A binder for the CinA C-terminal domain-containing protein from Pseudomonadota has a mixed surface to satisfy. The site spans helices, a strand and a loop, and its hydrophobic side chains lie among acidic ones. Covering the greasy parts risks taking water from their polar neighbours without offering a partner in return.

Target sequence: MSLAAEVLDACKARGWMLATAESCTGGMVCAALTDVAGSSAVVERGFITYTNAAKRELLGVRAETLDVHGAVSEEVAREMAEGARAHAPVQIAVAITGIAGPGGSEFKPEGRVCFGLACDGRETVTETVDFGALGRENVRMAARDHALGLLLTAANN

Starting design, a helical minibinder of 65 residues: SVIEEAKRAFEKVKARSKHKRTIQHIFSGFSGMVKDALKSGKMSDDQARASFKSKLDFFERIFVQ

Modelled complex:
Amino acid sequence: MSLAAEVLDACKARGWMLATAESCTGGMVCAALTDVAGSSAVVERGFITYTNAAKRELLGVRAETLDVHGAVSEEVAREMAEGARAHAPVQIAVAITGIAGPGGSEFKPEGRVCFGLACDGRETVTETVDFGALGRENVRMAARDHALGLLLTAANN
Amino acid sequence: SVIEEAKRAFEKVKARSKHKRTIQHIFSGFSGMVKDALKSGKMSDDQARASFKSKLDFFERIFVQ
Repeated sequence: MSLAAEVLDACKARGWMLATAESCTGGMVCAALTDVAGSSAVVERGFITYTNAAKRELLGVRAETLDVHGAVSEEVAREMAEGARAHAPVQIAVAITGIAGPGGSEFKPEGRVCFGLACDGRETVTETVDFGALGRENVRMAARDHALGLLLTAANN
Repeated sequence: SVIEEAKRAFEKVKARSKHKRTIQHIFSGFSGMVKDALKSGKMSDDQARASFKSKLDFFERIFVQ
């Protein structure tokens, strides 16, 4: 059973729908989930917010948060996750914003990815992972797997 | 080597997990990514150790009760 299938099974067991809020992964988390047959029982929608304007418009990320902390920050990841839950009828949402490379951005290194996990009835948690200079595709794949793991843990409690 | 060190540490985590196939798959992919970064000079041994430590800590938190 794939990690994506495990996430879907765990959410289904709880009667949960989920949303994704993706930046650097470009929709790869949602795509991994929807590769599984029957995923529409769990996956409600994915938000792909690649620009700061998209983060503000689709997820309600505050302009001040983006200005002060930059897009690749736990503060923005928190607002992305909470925004996804506010704009979709879901119990759980994962947010991913990071630097896939090549090279760094915002004075931050390649491979730094910030995650947010918003869950109904729980405090939103955030995390920063420095995957390292794995290369653009590999950083995005590593971030995808990490986000799926966060979803799985939250669904399993 | 760094790869062999990480594999030994991973095997200990896997032994304590109910998700052995899942974490084996993820670890194998990640190990390949780090191996390629080491070969290309994009990562030092110390950077690779840090990346593996982070991945193994994640596995411990997520897949080991």

All structures here are computational predictions, and every outcome is calculated from the modelled interface rather than measured. Each mutant is made from the best design so far and compared with it.

## Mutant 1: Phe30Gln, Lys42Arg

Phe30, in the binder's second helix, rests against target Leu134 and Ala142, while Lys42, in a binder loop, grazes target Ala133. Making Phe30Gln and Lys42Arg together is predicted to be very harmful. No reliable binding pose emerges. Losing the ring's hydrophobic contact is the likelier cause, although the two replacements are not tested separately.

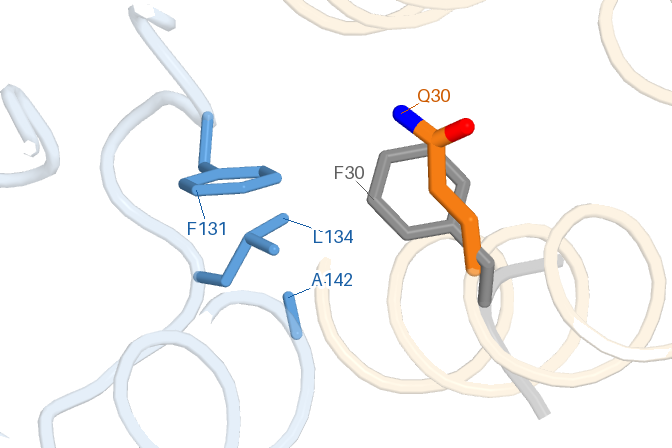
Phe30Gln, with the old side chain in gray, the new one in orange, and target Phe131, Leu134 and Ala142 in blue. The close-ups each come from a single predicted structure, whose polar contacts are dashed; a bond that most other predictions lack is treated as absent in the text.

## Mutant 2: Ile62Met

Ile62Met changes a residue in the binder's third helix that lies against target Gly149 and Thr153. The calculation strongly disfavors it. Methionine touches target Leu150 and Thr153, with a backbone hydrogen bond to the latter, and binder Ile26 takes over from Phe63 against target Leu3. These exchanges do not clearly explain so large a penalty.

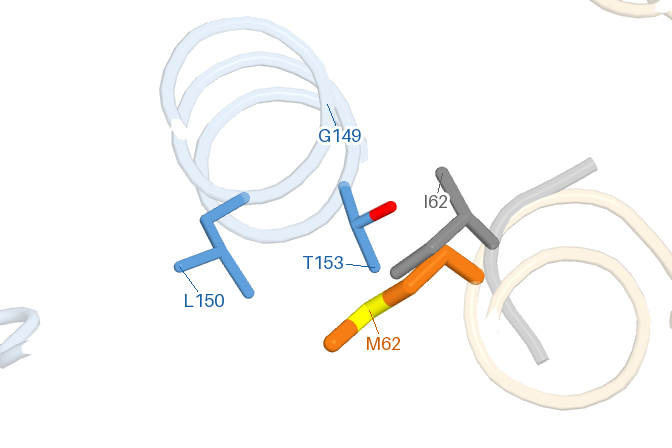
Ile62Met beside target Gly149, Leu150 and Thr153.

## Mutant 3: Phe30Val, Lys55Ile, Phe58Tyr, Ile62Ser

Three of these replacements alter hydrophobic contacts: binder Phe30 with target Leu134 and Ala142, Phe58 with target His146 and Gly149, and Ile62 with target Gly149 and Thr153. Binder Lys55 only brushes target Phe131 and Ala142. The combination is predicted to be very harmful, and the binder cannot be placed with confidence. Shrinking two packing residues at once may remove too much hydrophobic surface.

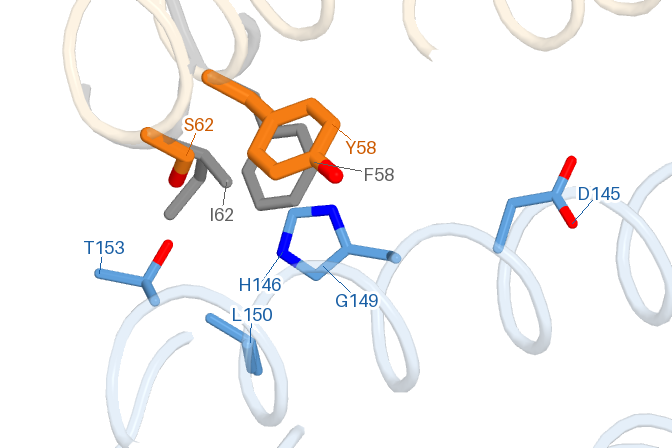
Phe58Tyr and Ile62Ser, laid onto the earlier design's pose, near target His146, Gly149 and Thr153.

## Mutant 4: His19Arg, His25Tyr, Lys42Ala, Ile62Met

In the binder's loops, His19 hydrogen-bonds to target Glu6 and Lys42 skims target Ala133. Binder His25 has no steady partner, and Ile62 meets target Gly149 and Thr153. Replacing all four is heavily disfavored by the calculation, which finds no dependable pose. Ile62Met is already costly alone in this design, so little can be concluded about the other three.

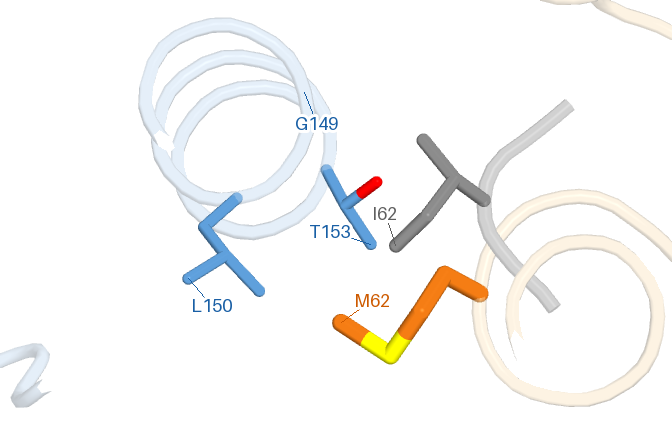
The Ile62Met replacement of this mutant, with target Gly149, Leu150 and Thr153.

## Mutant 5: Phe58Ser

Phe58Ser removes a ring in the binder's third helix that covers target His146 and Gly149. The replacement is predicted to be very helpful, and this mutant becomes the best design so far.

Serine hydrogen-bonds to target Glu127 and His146, and the pose shifts. Binder Thr22, Ile26 and Phe30 gain contacts with target Leu152, Leu3 and Phe131, respectively, while binder His19, Ile62 and Phe63 lose theirs with target Glu6, Gly149 and Leu3. A small hydroxyl group probably suits this polar spot better than a bulky ring and lets the helices settle differently.

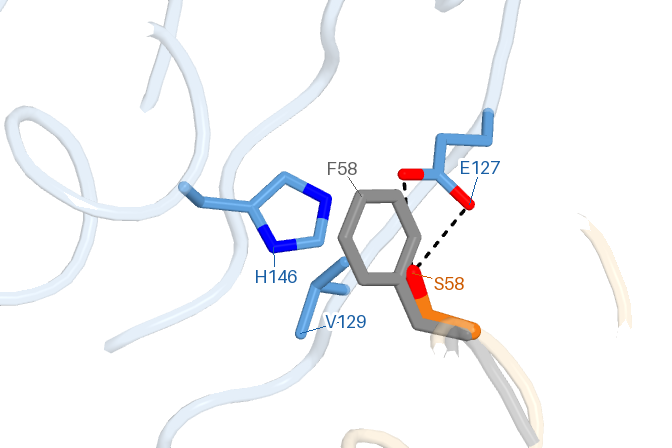
Phe58Ser, with the old binder laid onto the new pose, near target Glu127, Val129 and His146.

## Mutant 6: Ser51Phe

Ser51, also in the binder's third helix, hydrogen-bonds to the backbone of target Phe131. The calculation strongly disfavors Ser51Phe and yields no trustworthy pose. A plausible reason is that the helix passes too close to the target loop to accommodate a ring.

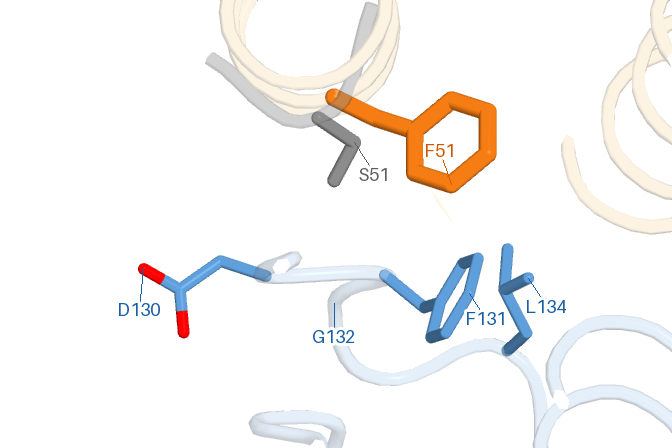
Ser51Phe beside target Asp130, Phe131, Gly132 and Leu134.

## Mutant 7: Arg21Phe, Phe30Lys

In the binder's second helix, Arg21 lightly touches target Glu6, and Phe30 now lies against target Phe131 and Leu134. Arg21Phe with Phe30Lys is predicted to be highly harmful, leaving the pose uncertain. Burying a charge among hydrophobic residues could account for this, though Arg21Phe may contribute.

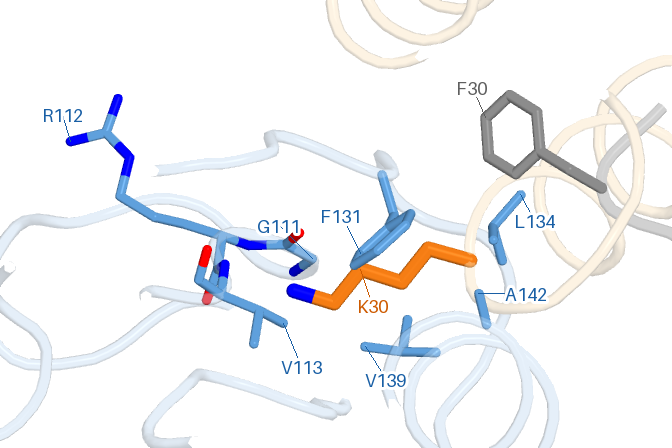
Phe30Lys, laid onto the earlier design's pose, among target residues including Phe131, Leu134 and Ala142.

## Mutant 8: Val2Leu, Arg21Ala, Gly29Arg, Met33Ile

Binder Val2 and Gly29 make no steady target contact, and Arg21 just reaches target Glu6. Met33, in the binder's second helix, spreads across target Leu134, Asn138, Met141 and Ala142. The four replacements are strongly disfavored.

Isoleucine retains only target Leu134 and Asn138, and binder Phe30 and Met43 lose contacts with the target loop. The new Arg29 forms a salt bridge with target Asp145 but sits near target Arg144. Shorter reach at position 33 and charge repulsion may together outweigh that bridge.

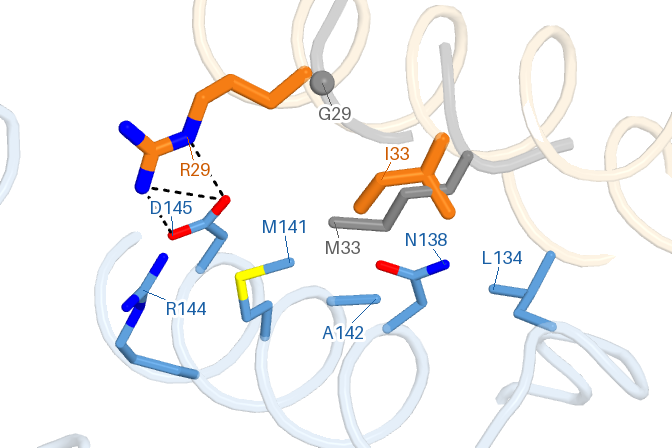
Met33Ile and Gly29Arg with target Leu134, Asn138, Met141, Arg144 and Asp145.

## Mutant 9: Ile26Arg

Ile26, in the binder's second helix, leans on target Leu3. Ile26Arg is predicted to be very harmful, and no convincing complex forms in the model. The long, charged side chain probably finds too little room or water between the helices.

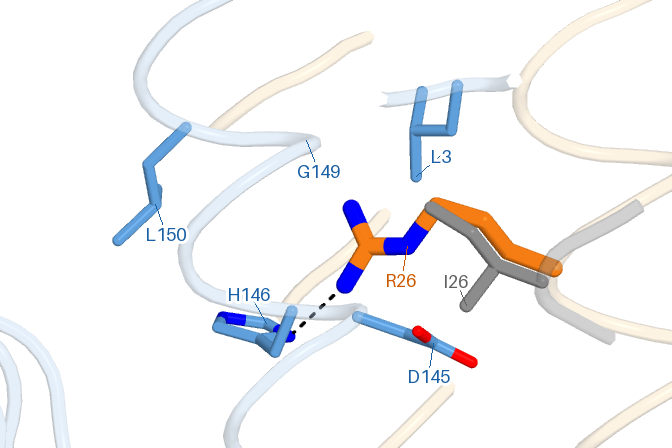
Ile26Arg near target Leu3, Asp145, His146, Gly149 and Leu150.

## Mutant 10: Arg21Met, Ala37Leu

Both positions belong to the binder's second helix, where Arg21 grazes target Glu6 and Ala37 contacts target Leu134. The calculation disfavors the pair by a wide margin. Leucine still touches target Leu134, but binder Met33 no longer does, and binder Ile26 and Met43 lose target Leu3 and Gly132. The larger residue may act as a wedge, although its effect is not isolated.

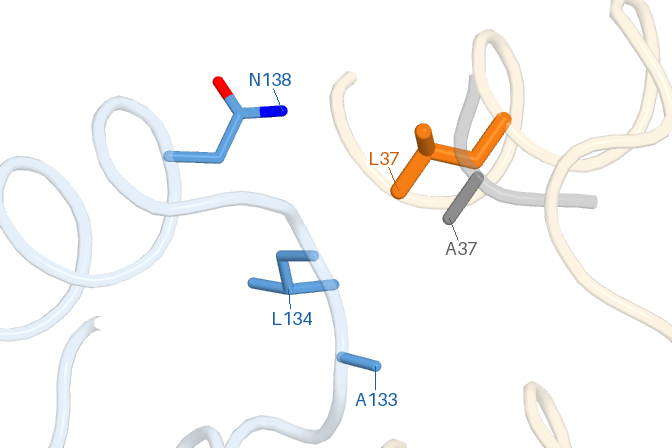
Ala37Leu beside target Ala133, Leu134 and Asn138.

## Mutant 11: Met33Tyr, Lys55Leu

Binder Met33 covers target Leu134, Asn138, Met141 and Ala142. Lys55, in the binder's third helix, lies against target Phe131 and hydrogen-bonds to target His146. Met33Tyr with Lys55Leu is predicted to be helpful, and both are carried forward.

Tyrosine keeps methionine's partners, whereas leucine only brushes target Val129, Phe131 and His146. Binder Ile26 and Met43 lose some packing. The contacts do not explain the gain, though removing a partly buried lysine charge might help.

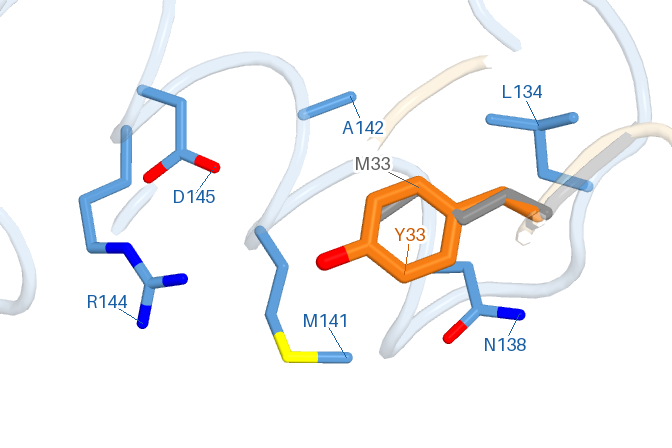
Met33Tyr with target Leu134, Asn138, Met141 and Ala142.

## Mutant 12: Thr22Met, Ile26Ser, Ser51Phe, Ser54Lys

Binder Thr22 sits against target Gly149 and Leu152, and Ile26 loosely touches the target helices. Binder Ser51 and Ser54 hydrogen-bond to the backbone of target Phe131 and Asp130, respectively. This set is heavily disfavored and gives no reliable pose. Ser51Phe, costly on its own earlier, may be sufficient cause, so the others cannot be judged individually.

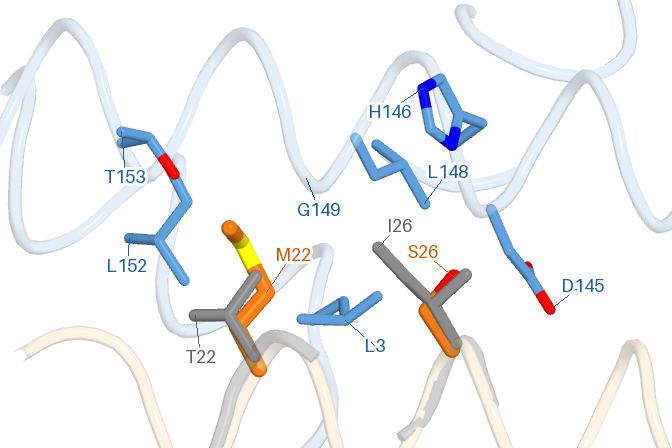
Thr22Met and Ile26Ser, laid onto the earlier design's pose, near target Leu3, Asp145, Gly149 and Leu152.

## Mutant 13: Phe30His, Tyr33Met, Ser51Ala, Ile62Met

Binder Phe30 contacts target Phe131 and Leu134, and Tyr33 covers the patch around target Met141. Binder Ser51 bonds to the backbone of target Phe131, while Ile62 now meets target Glu127 and Leu150. The calculation favors the four replacements, which join Ser58 and Leu55 in the best design so far.

His30 both rests on target Phe131 and hydrogen-bonds to its backbone, perhaps making up for the bond that Ala51 cannot form. The restored Met33 touches target Leu134, Asn138 and Met141, and Met62 adds target Val125 to isoleucine's partners. No single replacement can be credited. Still, Ile62Met is disfavored in the starting design and accommodated here, possibly because the shifted pose gives it different neighbours.

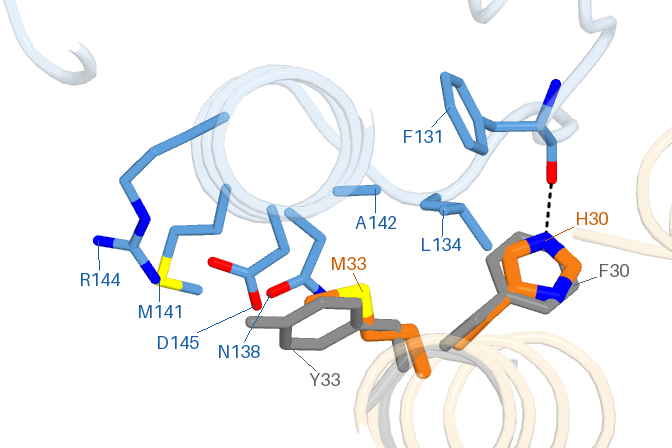
Tyr33Met and Phe30His with target Phe131, Leu134, Asn138 and Met141.

## Mutant 14: His19Lys, Thr22Phe, Met33Ser, Ser58Arg

Binder His19 touches target Thr153, Thr22 meets target Leu3 and Gly149, and Met33 covers target Leu134, Asn138 and Met141. Binder Ser58 bonds to target Glu127 and His146. Replacing them together is predicted to be very harmful, with no credible pose. Crowding at positions 22 and 58 and lost packing at 33 are all plausible causes.

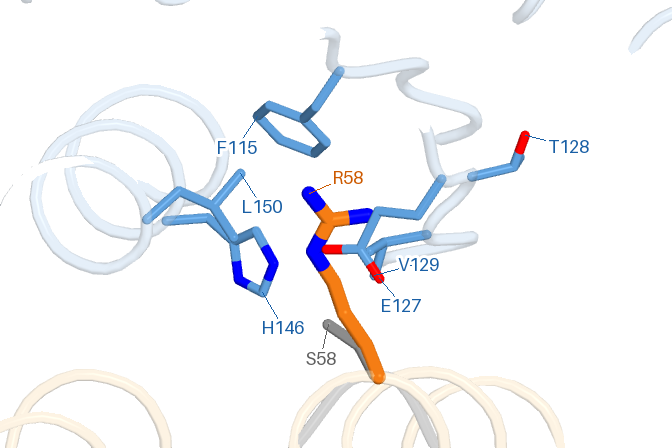
Ser58Arg, laid onto the earlier design's pose, near target Glu127, Val129 and His146.

## Mutant 15: His25Lys, His30Phe, Asp45Glu, Asp46Glu

Binder His25 lies on target Leu3, and His30 engages target Phe131. Asp45 and Asp46, in the binder's third helix, have no steady target partners. The replacements are predicted to be harmless but bring no clear gain, so none is kept.

Lys25 retains target Leu3, adding a salt bridge to target Glu6 and a hydrogen bond to the backbone of target Met1. Phe30 trades histidine's hydrogen bond for contact with target Leu134. The effects may cancel, or each may be small.

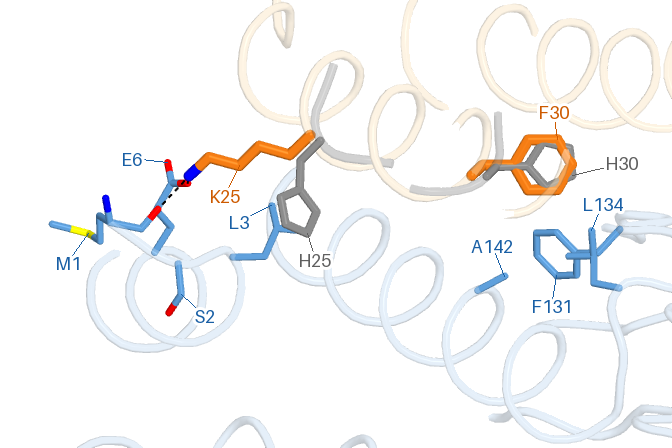
His25Lys and His30Phe with target Met1, Leu3, Glu6, Phe131 and Leu134.

## Mutant 16: Phe63Gln

Phe63, near the end of the binder's third helix, rests on target Gly149, Leu150 and Thr153. Phe63Gln is neither favored nor disfavored by the calculation, and phenylalanine stays. Glutamine makes no steady contact, and binder Arg61 and Met62 lose some interactions with the target strand. New packing by binder Thr22, Met43 and Arg61 may compensate.

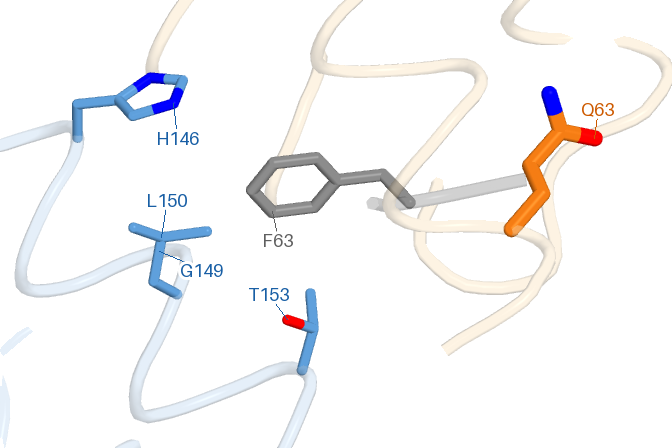
Phe63Gln beside target His146, Gly149, Leu150 and Thr153.

## What the predictions favor

Mutant 13 is the best design overall. It differs from the start by Phe30His, Ser51Ala, Lys55Leu, Phe58Ser and Ile62Met, is strongly favored over it, and has a confidently predicted interface.

Final sequence: SVIEEAKRAFEKVKARSKHKRTIQHIFSGHSGMVKDALKSGKMSDDQARAAFKSLLDSFERMFVQ

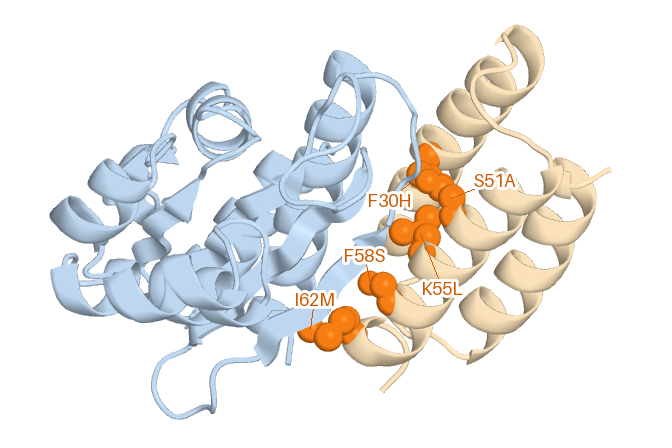
The final complex, with the target in pale blue, the binder in pale orange and the side chains that differ from the start as orange spheres.

The predictions favor a binder whose second helix supplies much of the packing. Thr22 and His25 cover target Leu3, Ile26 lies against target Asp145, and Arg21 adds a salt bridge to target Glu6. Binder position 30 suits a ring, histidine or phenylalanine, against target Phe131. Position 33 suits methionine or tyrosine, both long enough to span target Leu134, Asn138 and Met141.

Along the third helix, the calculation favors small residues near the target's strand and loop. The clearest case is binder Ser58, which bonds to target Glu127 and His146. Binder Ser54 bonds to the backbone of target Asp130, and position 51 accepts serine or, in the final setting, alanine. Farther along, binder Arg61 pairs with target Glu127 and Met62 reaches target Val125 and Leu150, while the ring at position 63 appears dispensable.

The firmest things to avoid are phenylalanine at binder positions 51 and 58 and arginine at 26. Glutamine, valine or lysine at 30, shorter side chains at 33 and leucine at 37 are also suspect, although they are tested only in combinations. Methionine at 62 appears to depend on its surroundings, so it should be judged in the pose it will occupy.